# Designing a nanobody against a nickel-type superoxide dismutase maturation protease

The target is the nickel-type superoxide dismutase maturation protease of a Chloroflexota bacterium.

Target sequence: MPGRRWRFAAFPMRIHGSSMLPLLPEGALVLAVPVSARTVLRVGDVVAARRPDRPQVELIKRISEIRAPGTYYLLGDNPLESTDSRHFGVVTQEHMTARVRWRYWPFPPRALS

Starting nanobody, numbered sequentially rather than by an antibody scheme: QVKLQESGGGLVQPGGSLRLSCASSVPISRFNAKGWYRQAPGKQRELVAGILSEDFTIYADSVKGRFTISRDDAKNTVFLQMNSLTTEDTAVYYCNALVDDDSYSQLYWGQGTQVTVSS

Predicted starting complex, target first:
Amino acid sequence: MPGRRWRFAAFPMRIHGSSMLPLLPEGALVLAVPVSARTVLRVGDVVAARRPDRPQVELIKRISEIRAPGTYYLLGDNPLESTDSRHFGVVTQEHMTARVRWRYWPFPPRALS
Amino acid sequence: QVKLQESGGGLVQPGGSLRLSCASSVPISRFNAKGWYRQAPGKQRELVAGILSEDFTIYADSVKGRFTISRDDAKNTVFLQMNSLTTEDTAVYYCNALVDDDSYSQLYWGQGTQVTVSS
């Protein structure tokens, strides 16, 4: 804008844990956009999601498979250090909170999808 | 097309101060992130400071308390105030800015400005 409104306001997040190594190490700074019911998510997207069996737990994973409309199989990039859909099954759209779009730090900054 | 131009670098004695400016060809309110990186000879480029949202400013540990990032939206400019400089702050300083919207995603870099801290 002025002639174009932002569809999603980007916000920063700090990454915790090792499940998304090597791309997102502990302490990485990323920029994310909120996910709504209408957000189109694709295989390869990095997402923040509430764990369906423990919704108070939010985690960062990659969509490895779309098993049905709005139903996603999530894996960490570092399988030996990741609790993911291998453990809690698929995650539905209502549990998706954000799509992680950029790593701002560590160097080099890069788009994640 | 976003263009970023750094200025304000130069030679300064240890303990001295400099203020860097990064002028943008477009309003800086468009940027989802804006900040400063630096690269010393033989080193990889590293984060110095960033404004990642209105309420989220980040500094490298090595500059906390000495450097302050700020912005002036009316002037389309991001600033880096550098105080208590040491020889370890000698580097080329690069401004960057991220635009990320529904159809466009790009990180922009300036050409850099040299800061040299030497007796």
């Amino acid at each position: 804008m002025p002639g174009r409104r932002w569809r999603f306001a980007a916000f920063p997040m700090r990454i915790h844990g090792s499940s998304m190594l090597p791309l997102l190490p502990e302490g990485a700074l990323v920029l994310a956009v909120p996910v709504s019911a209408r957000t189109v998510l694709r295989v390869g997207d990095v997402v923040a999601a509430r764990r369906p069996d423990r919704p108070q737990v939010e985690l960062i994973k990659r969509i490895s498979e779309i098993r049905a409309p709005g139903t996603y199989y999530l894996l960490g990039d570092n399988p030996l250090e990741s609790t993911d859909s291998r453990h809690f099954g698929v995650v539905t759209q209502e549990h998706m909170t954000a799509r992680v779009r950029w790593r701002y730090w560590p160097f080099p900054p890069r788009a994640l999808s | 097309q976003v263009k970023l131009q750094e200025s304000g670098g130069g030679l300064v004695q240890p303990g001295g101060s400099l203020r860097l400016s990064c002028a943008s060809s477009v309003p800086i309110s468009r940027f989802n992130a804006k900040g400063w990186y630096r690269q010393a000879p033989g080193k990889q480029r590293e984060l110095v400071a960033g404004i990642l949202s209105e309420d989220f400013t980040i500094y490298a540990d090595s500059v906390k308390g000495r450097f302050t990032i700020s912005r002036d939206d009316a002037k389309n400019t991001v600033f880096l105030q550098m105080n208590s400089l040491t020889t370890e702050d000698t580097a080329v300083y690069y401004c960057n800015a991220l635009v990320d919207d529904d159809s466009y995603s790009q990180l922009y870099w300036g050409q850099g400005t040299q800061v040299t801290v030497s007796s």

All structures and outcomes here are computed predictions, untested by experiment.

## Trial 1: Binder Gly35, Leu52 and Ser103

With isoleucine in place of Gly35, tyrosine in place of Leu52 and valine in place of Ser103, the nanobody comes out about level with the start in the prediction. Ile35 packs against target Tyr104, which glycine only grazes, but binder positions 37, 52 and 96 lose their packing there, and binder Asn96 also loses its hydrogen bond. Gains and losses may cancel. The start remains the working design.

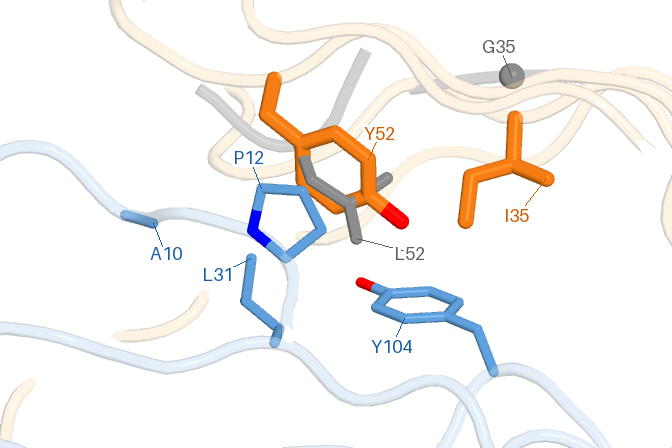
Tyrosine in place of Leu52 and isoleucine in place of Gly35 (old side chains gray, new orange), with the old binder overlaid on the new pose and target Ala10, Pro12, Leu31 and Tyr104 in blue. In every panel, a dashed line is a polar contact in that particular model; the discussion ignores those that don't recur across predictions.

## Trial 2: Binder Arg30, Leu98 and Asp100

Leucine in place of Arg30, aspartate in place of Leu98 and tyrosine in place of Asp100 come out far behind in the prediction. No reliable pose emerges. In the working design, Leu98 and Asp100 lie against target Trp102, and Asp100 forms a salt bridge with target Arg101. Adding charge to a hydrophobic contact and removing a charge pair could both hurt, but their effects cannot be separated.

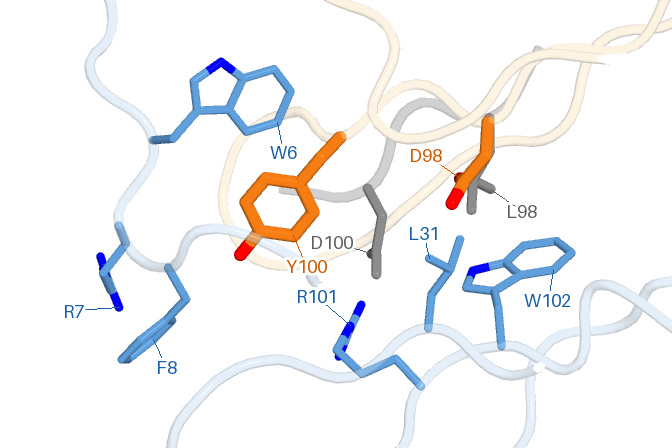
Tyrosine in place of Asp100 and aspartate in place of Leu98, overlaid on the earlier pose, with target Trp6, Arg7, Phe8, Leu31, Arg101 and Trp102.

## Trial 3: Binder Leu107

Asparagine in place of Leu107 also falls far behind the working design. The leucine, in CDR3, rests against target Trp102 and Pro109, whereas the variant cannot be placed with confidence. A polar amide is probably a poor partner for those largely nonpolar rings.

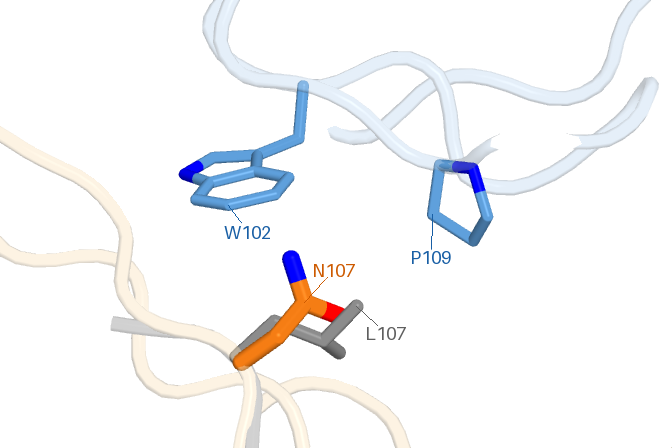
Asparagine in place of Leu107, overlaid on the earlier pose, with target Trp102 and Pro109.

## Trial 4: Binder Asn32, Ile58 and Leu98

Phenylalanine in place of Asn32, leucine in place of Ile58 and phenylalanine in place of Leu98 leave the design far behind in the prediction. The original residues touch target Ala10, Leu29 and Trp102, respectively. Two new rings may be too bulky, though without a dependable pose no single substitution can be blamed.

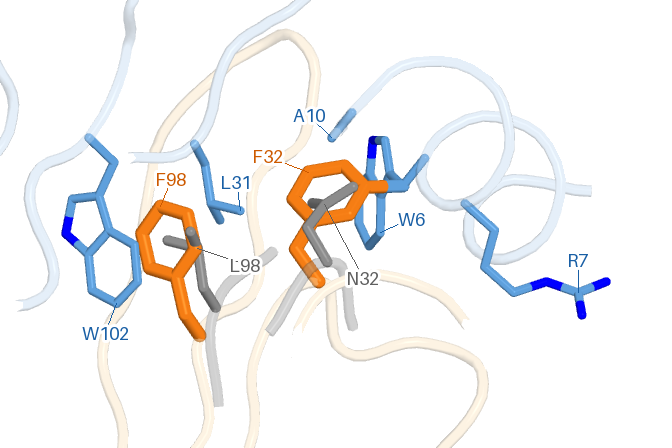
Phenylalanine in place of both Asn32 and Leu98, with target Trp6, Arg7, Ala10, Leu31 and Trp102.

## Trial 5: Binder Glu54

With leucine in place of Glu54, the design comes out far behind. Its pose is uncertain, and since this CDR2 glutamate has no consistent target partner, the contacts do not explain the result.

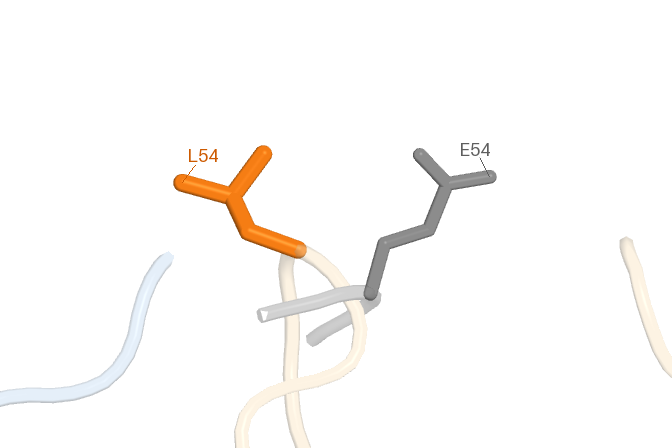
Leucine in place of Glu54, overlaid on the earlier pose, with no target residue near enough to draw.

## Trial 6: Binder Asp102

Glutamate in place of Asp102 comes out ahead in the prediction. The CDR3 aspartate forms a salt bridge with target Arg4, while glutamate, one carbon longer with the same charge, only brushes target Arg7. These contacts leave the gain unexplained. Glu102 enters the working design.

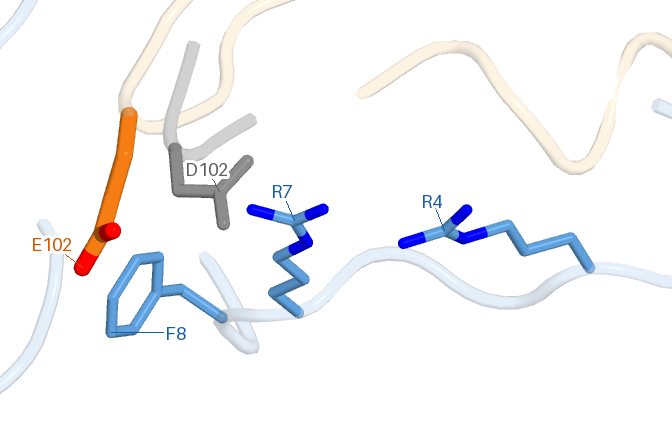
Glutamate in place of Asp102, with target Arg4, Arg7 and Phe8.

## Trial 7: Binder Leu98

Isoleucine in place of Leu98 moves ahead of the new working design and is kept. Leucine meets only target Trp102, while isoleucine also reaches target Leu31 and Tyr104. The two are equal in size, but isoleucine branches nearer the backbone, a shape that seems to fit these target strands better. Elsewhere, binder Ser53 picks up target Pro12, and binder Leu52 loses contact with target Leu29.

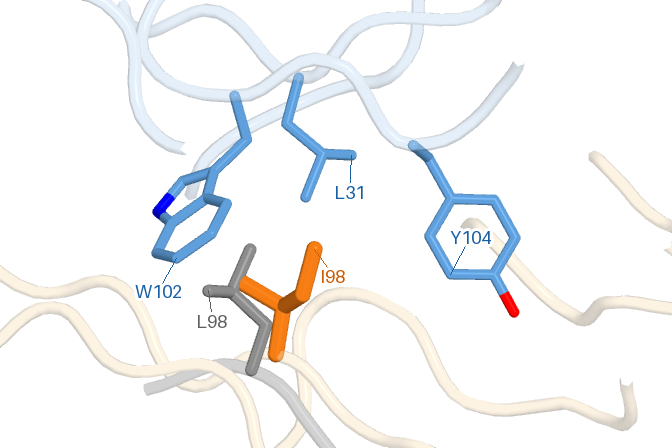
Isoleucine in place of Leu98, with target Leu31, Trp102 and Tyr104.

## Trial 8: Binder Ser103

Arginine in place of Ser103 finishes about even in the prediction. Neither side chain holds a lasting contact with the target, which may be why this CDR3 position tolerates added size and charge. Ser103 stays.

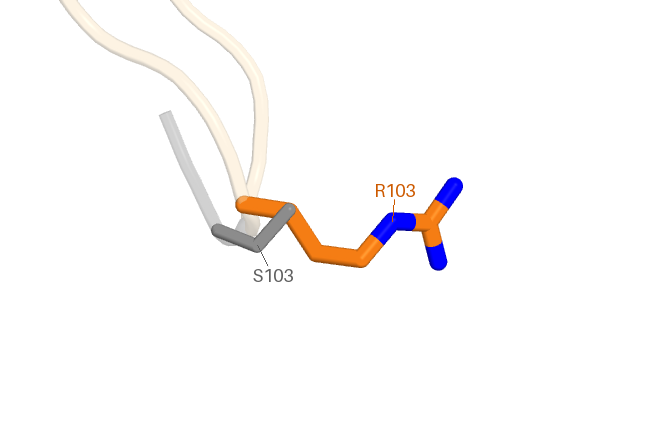
Arginine in place of Ser103, with no target residue near enough to draw.

## Trial 9: Binder Ser105

With arginine in place of Ser105, the design comes out behind. Serine forms a hydrogen bond with target Trp102. Arginine instead bonds to the backbone of target Arg101 and Ser113, but brings its positive charge close to that of Arg101. Binder Asp100 takes up a hydrogen bond to target Trp102, while binder Ser53, Phe56 and Asn96 lose some packing. Repulsion and lost packing plausibly outweigh the new bonds.

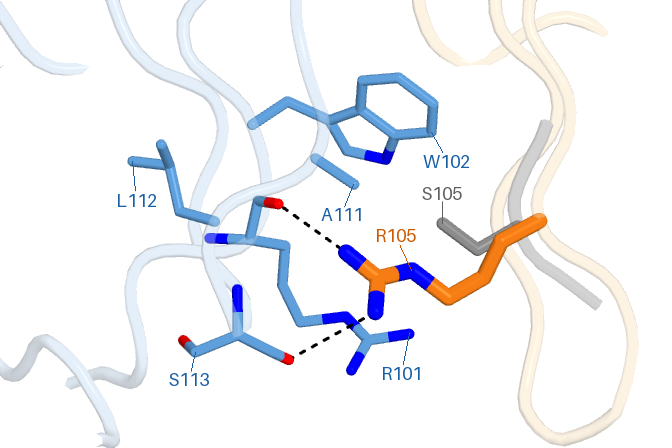
Arginine in place of Ser105, with target Arg101, Trp102, Ala111, Leu112 and Ser113.

## Trial 10: Binder Lys34, Asn96 and Ile98

Leucine in place of Lys34, tyrosine in place of Asn96 and proline in place of Ile98 land far behind in the prediction. No trustworthy pose results. Tyrosine may crowd out the hydrogen bond that Asn96 makes to target Tyr104, and proline may distort the backbone where Ile98 meets the target's strands.

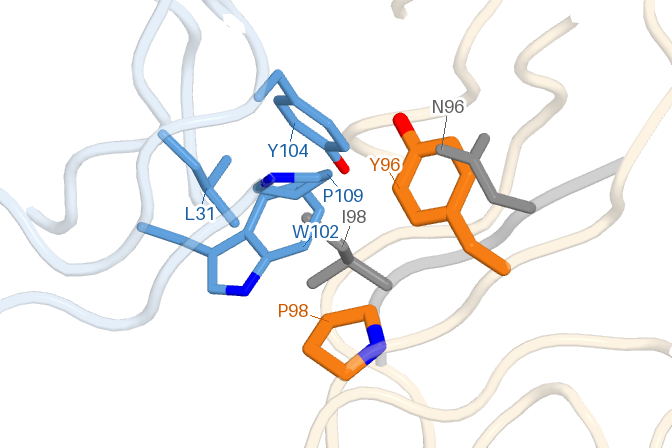
Proline in place of Ile98 and tyrosine in place of Asn96, with target Leu31, Trp102, Tyr104 and Pro109.

## Trial 11: Binder Lys34, Gly50 and Ile58

Arginine in place of Lys34, alanine in place of Gly50 and threonine in place of Ile58 come out ahead, and all three join the working design. In CDR2, Ala50 sets a methyl group against target Tyr104, which glycine scarcely reaches. Thr58 keeps the contact with target Leu29, and Arg34, like lysine, only skims target Tyr104. Filling a small gap is a reasonable explanation, but the credit belongs to the set.

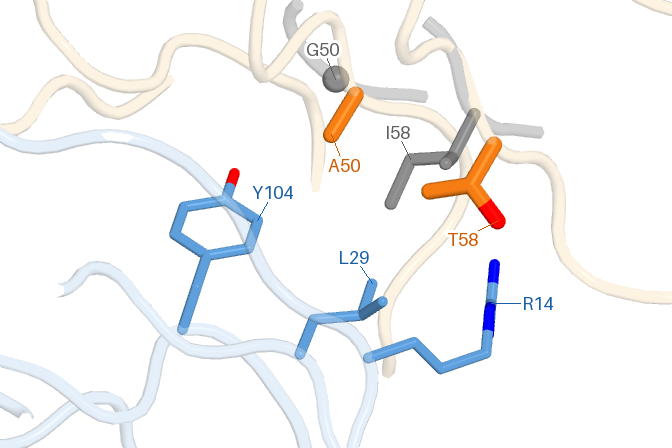
Threonine in place of Ile58 and alanine in place of Gly50, with target Arg14, Leu29 and Tyr104.

## Trial 12: Binder Leu52

Arginine in place of Leu52 drops far behind in the prediction. The CDR2 leucine sits against target Pro12, Leu29 and Tyr104, and the variant finds no convincing pose. Because tyrosine is tolerated here alongside the other substitutions of trial 1, charge on this nonpolar patch seems a likelier problem than size alone.

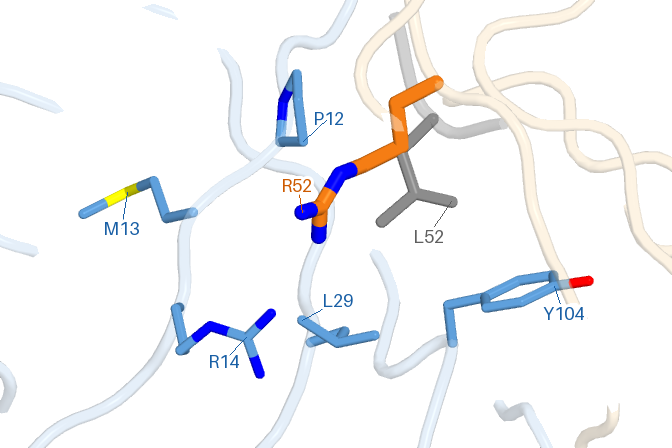
Arginine in place of Leu52, overlaid on the earlier pose, with target Pro12, Met13, Arg14, Leu29 and Tyr104.

## Trial 13: Binder Ala50

Methionine in place of Ala50 comes out behind the working design. It still touches target Tyr104, but the pose shifts. Despite some new framework contacts, binder Ala33 and Tyr37 lose their packing against that tyrosine, and binder Thr58 leaves target Leu29. The space apparently suits a methyl group better than a long side chain.

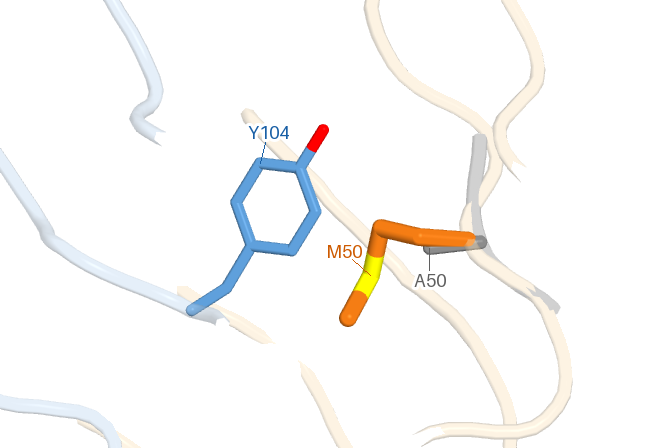
Methionine in place of Ala50 beside target Tyr104, with the old binder overlaid on the new pose.

## Trial 14: Binder Ser53, Asp100 and Glu102

Threonine in place of Ser53, glutamate in place of Asp100 and aspartate in place of Glu102 come out roughly level and are not kept. Thr53 adds a contact with target Phe11. Glu100 preserves the salt bridge to target Arg101 and gains a hydrogen bond to target Trp102. Asp102 only grazes target Arg4, against which Glu102 now rests in the working design. These conservative changes may offset one another.

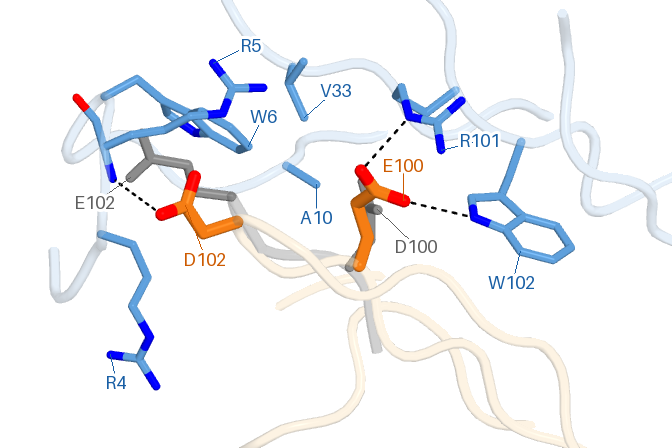
Glutamate in place of Asp100 and aspartate in place of Glu102, with target Arg4, Arg5, Trp6, Ala10, Val33, Arg101 and Trp102.

## Trial 15: Binder Arg34, Asp100 and Leu107

Phenylalanine in place of Arg34, tyrosine in place of Asp100 and valine in place of Leu107 put the design far behind in the prediction. Its pose is unresolved. Tyrosine cannot keep the salt bridge to target Arg101, and the shorter valine may not span target Trp102 and Pro109, although any of the three could contribute.

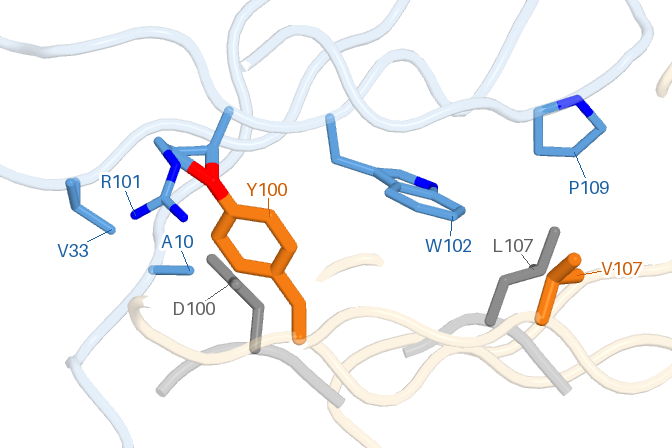
Tyrosine in place of Asp100 and valine in place of Leu107, with target Ala10, Val33, Arg101, Trp102 and Pro109.

## Trial 16: Binder Arg34

Threonine in place of Arg34 roughly ties with the working design, which stays unchanged. Both CDR1 side chains hardly reach target Tyr104. New backbone hydrogen bonds from binder Gly35 and Asp101 may balance the packing lost at binder Thr58 and Asp100.

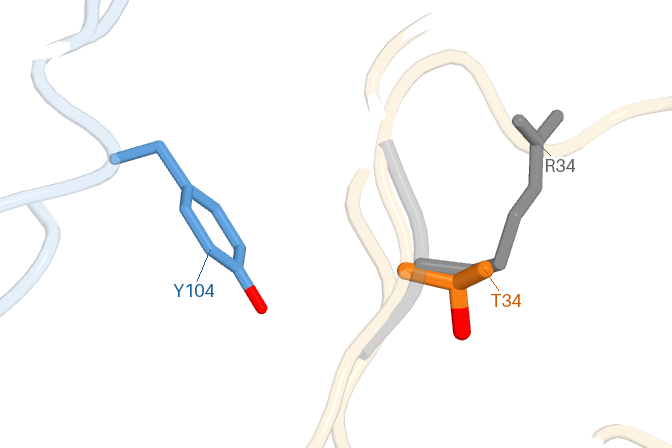
Threonine in place of Arg34, with target Tyr104.

## The resulting design

The best design, from trial 11, comes out far ahead of the start in the prediction and has a confidently modelled interface. It carries Arg34, Ala50, Thr58, Ile98 and Glu102.

Final sequence: QVKLQESGGGLVQPGGSLRLSCASSVPISRFNARGWYRQAPGKQRELVAAILSEDFTTYADSVKGRFTISRDDAKNTVFLQMNSLTTEDTAVYYCNAIVDDESYSQLYWGQGTQVTVSS

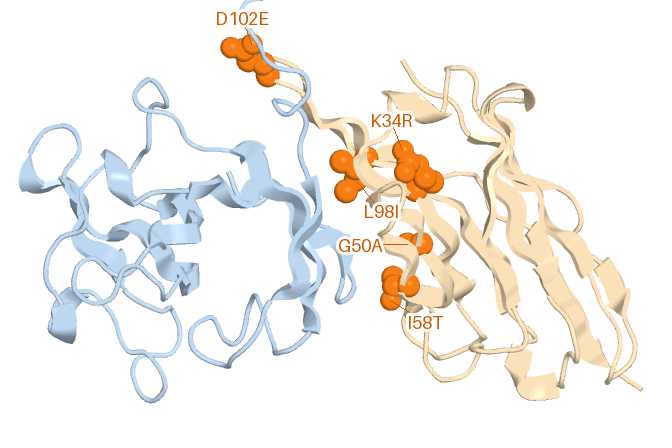
The whole final complex, with the target pale blue, the binder pale orange and side chains that differ from the start as orange spheres.

## What this target wants from a binder

The predictions favor closely fitted, mostly nonpolar packing around target Trp102 and Tyr104. Binder Ala33, Tyr37, Ala50, Leu52 and Asn96 surround the tyrosine, Leu107 covers the tryptophan, and Ile98 bridges both. Binder framework residues Gln44, Arg45, Leu47 and Trp109 extend the interface over target Trp105, Phe107 and Pro109, though no trial varies them.

On the binder, the favored pattern is a small side chain at 50, an uncharged hydrophobic one at 52, isoleucine at 98 and leucine at 107. Its polar parts are hydrogen-bonding asparagine at 96 and serine at 105, an acid at 100 facing target Arg101, and, for unclear reasons, glutamate at 54 and 102.

The predictions disfavor methionine's bulk at 50, arginine at 52 or 105, and a polar amide at 107. Tyrosine at 96 or 100 and aspartate, phenylalanine or proline at 98 also warrant caution, though these appear only alongside other substitutions.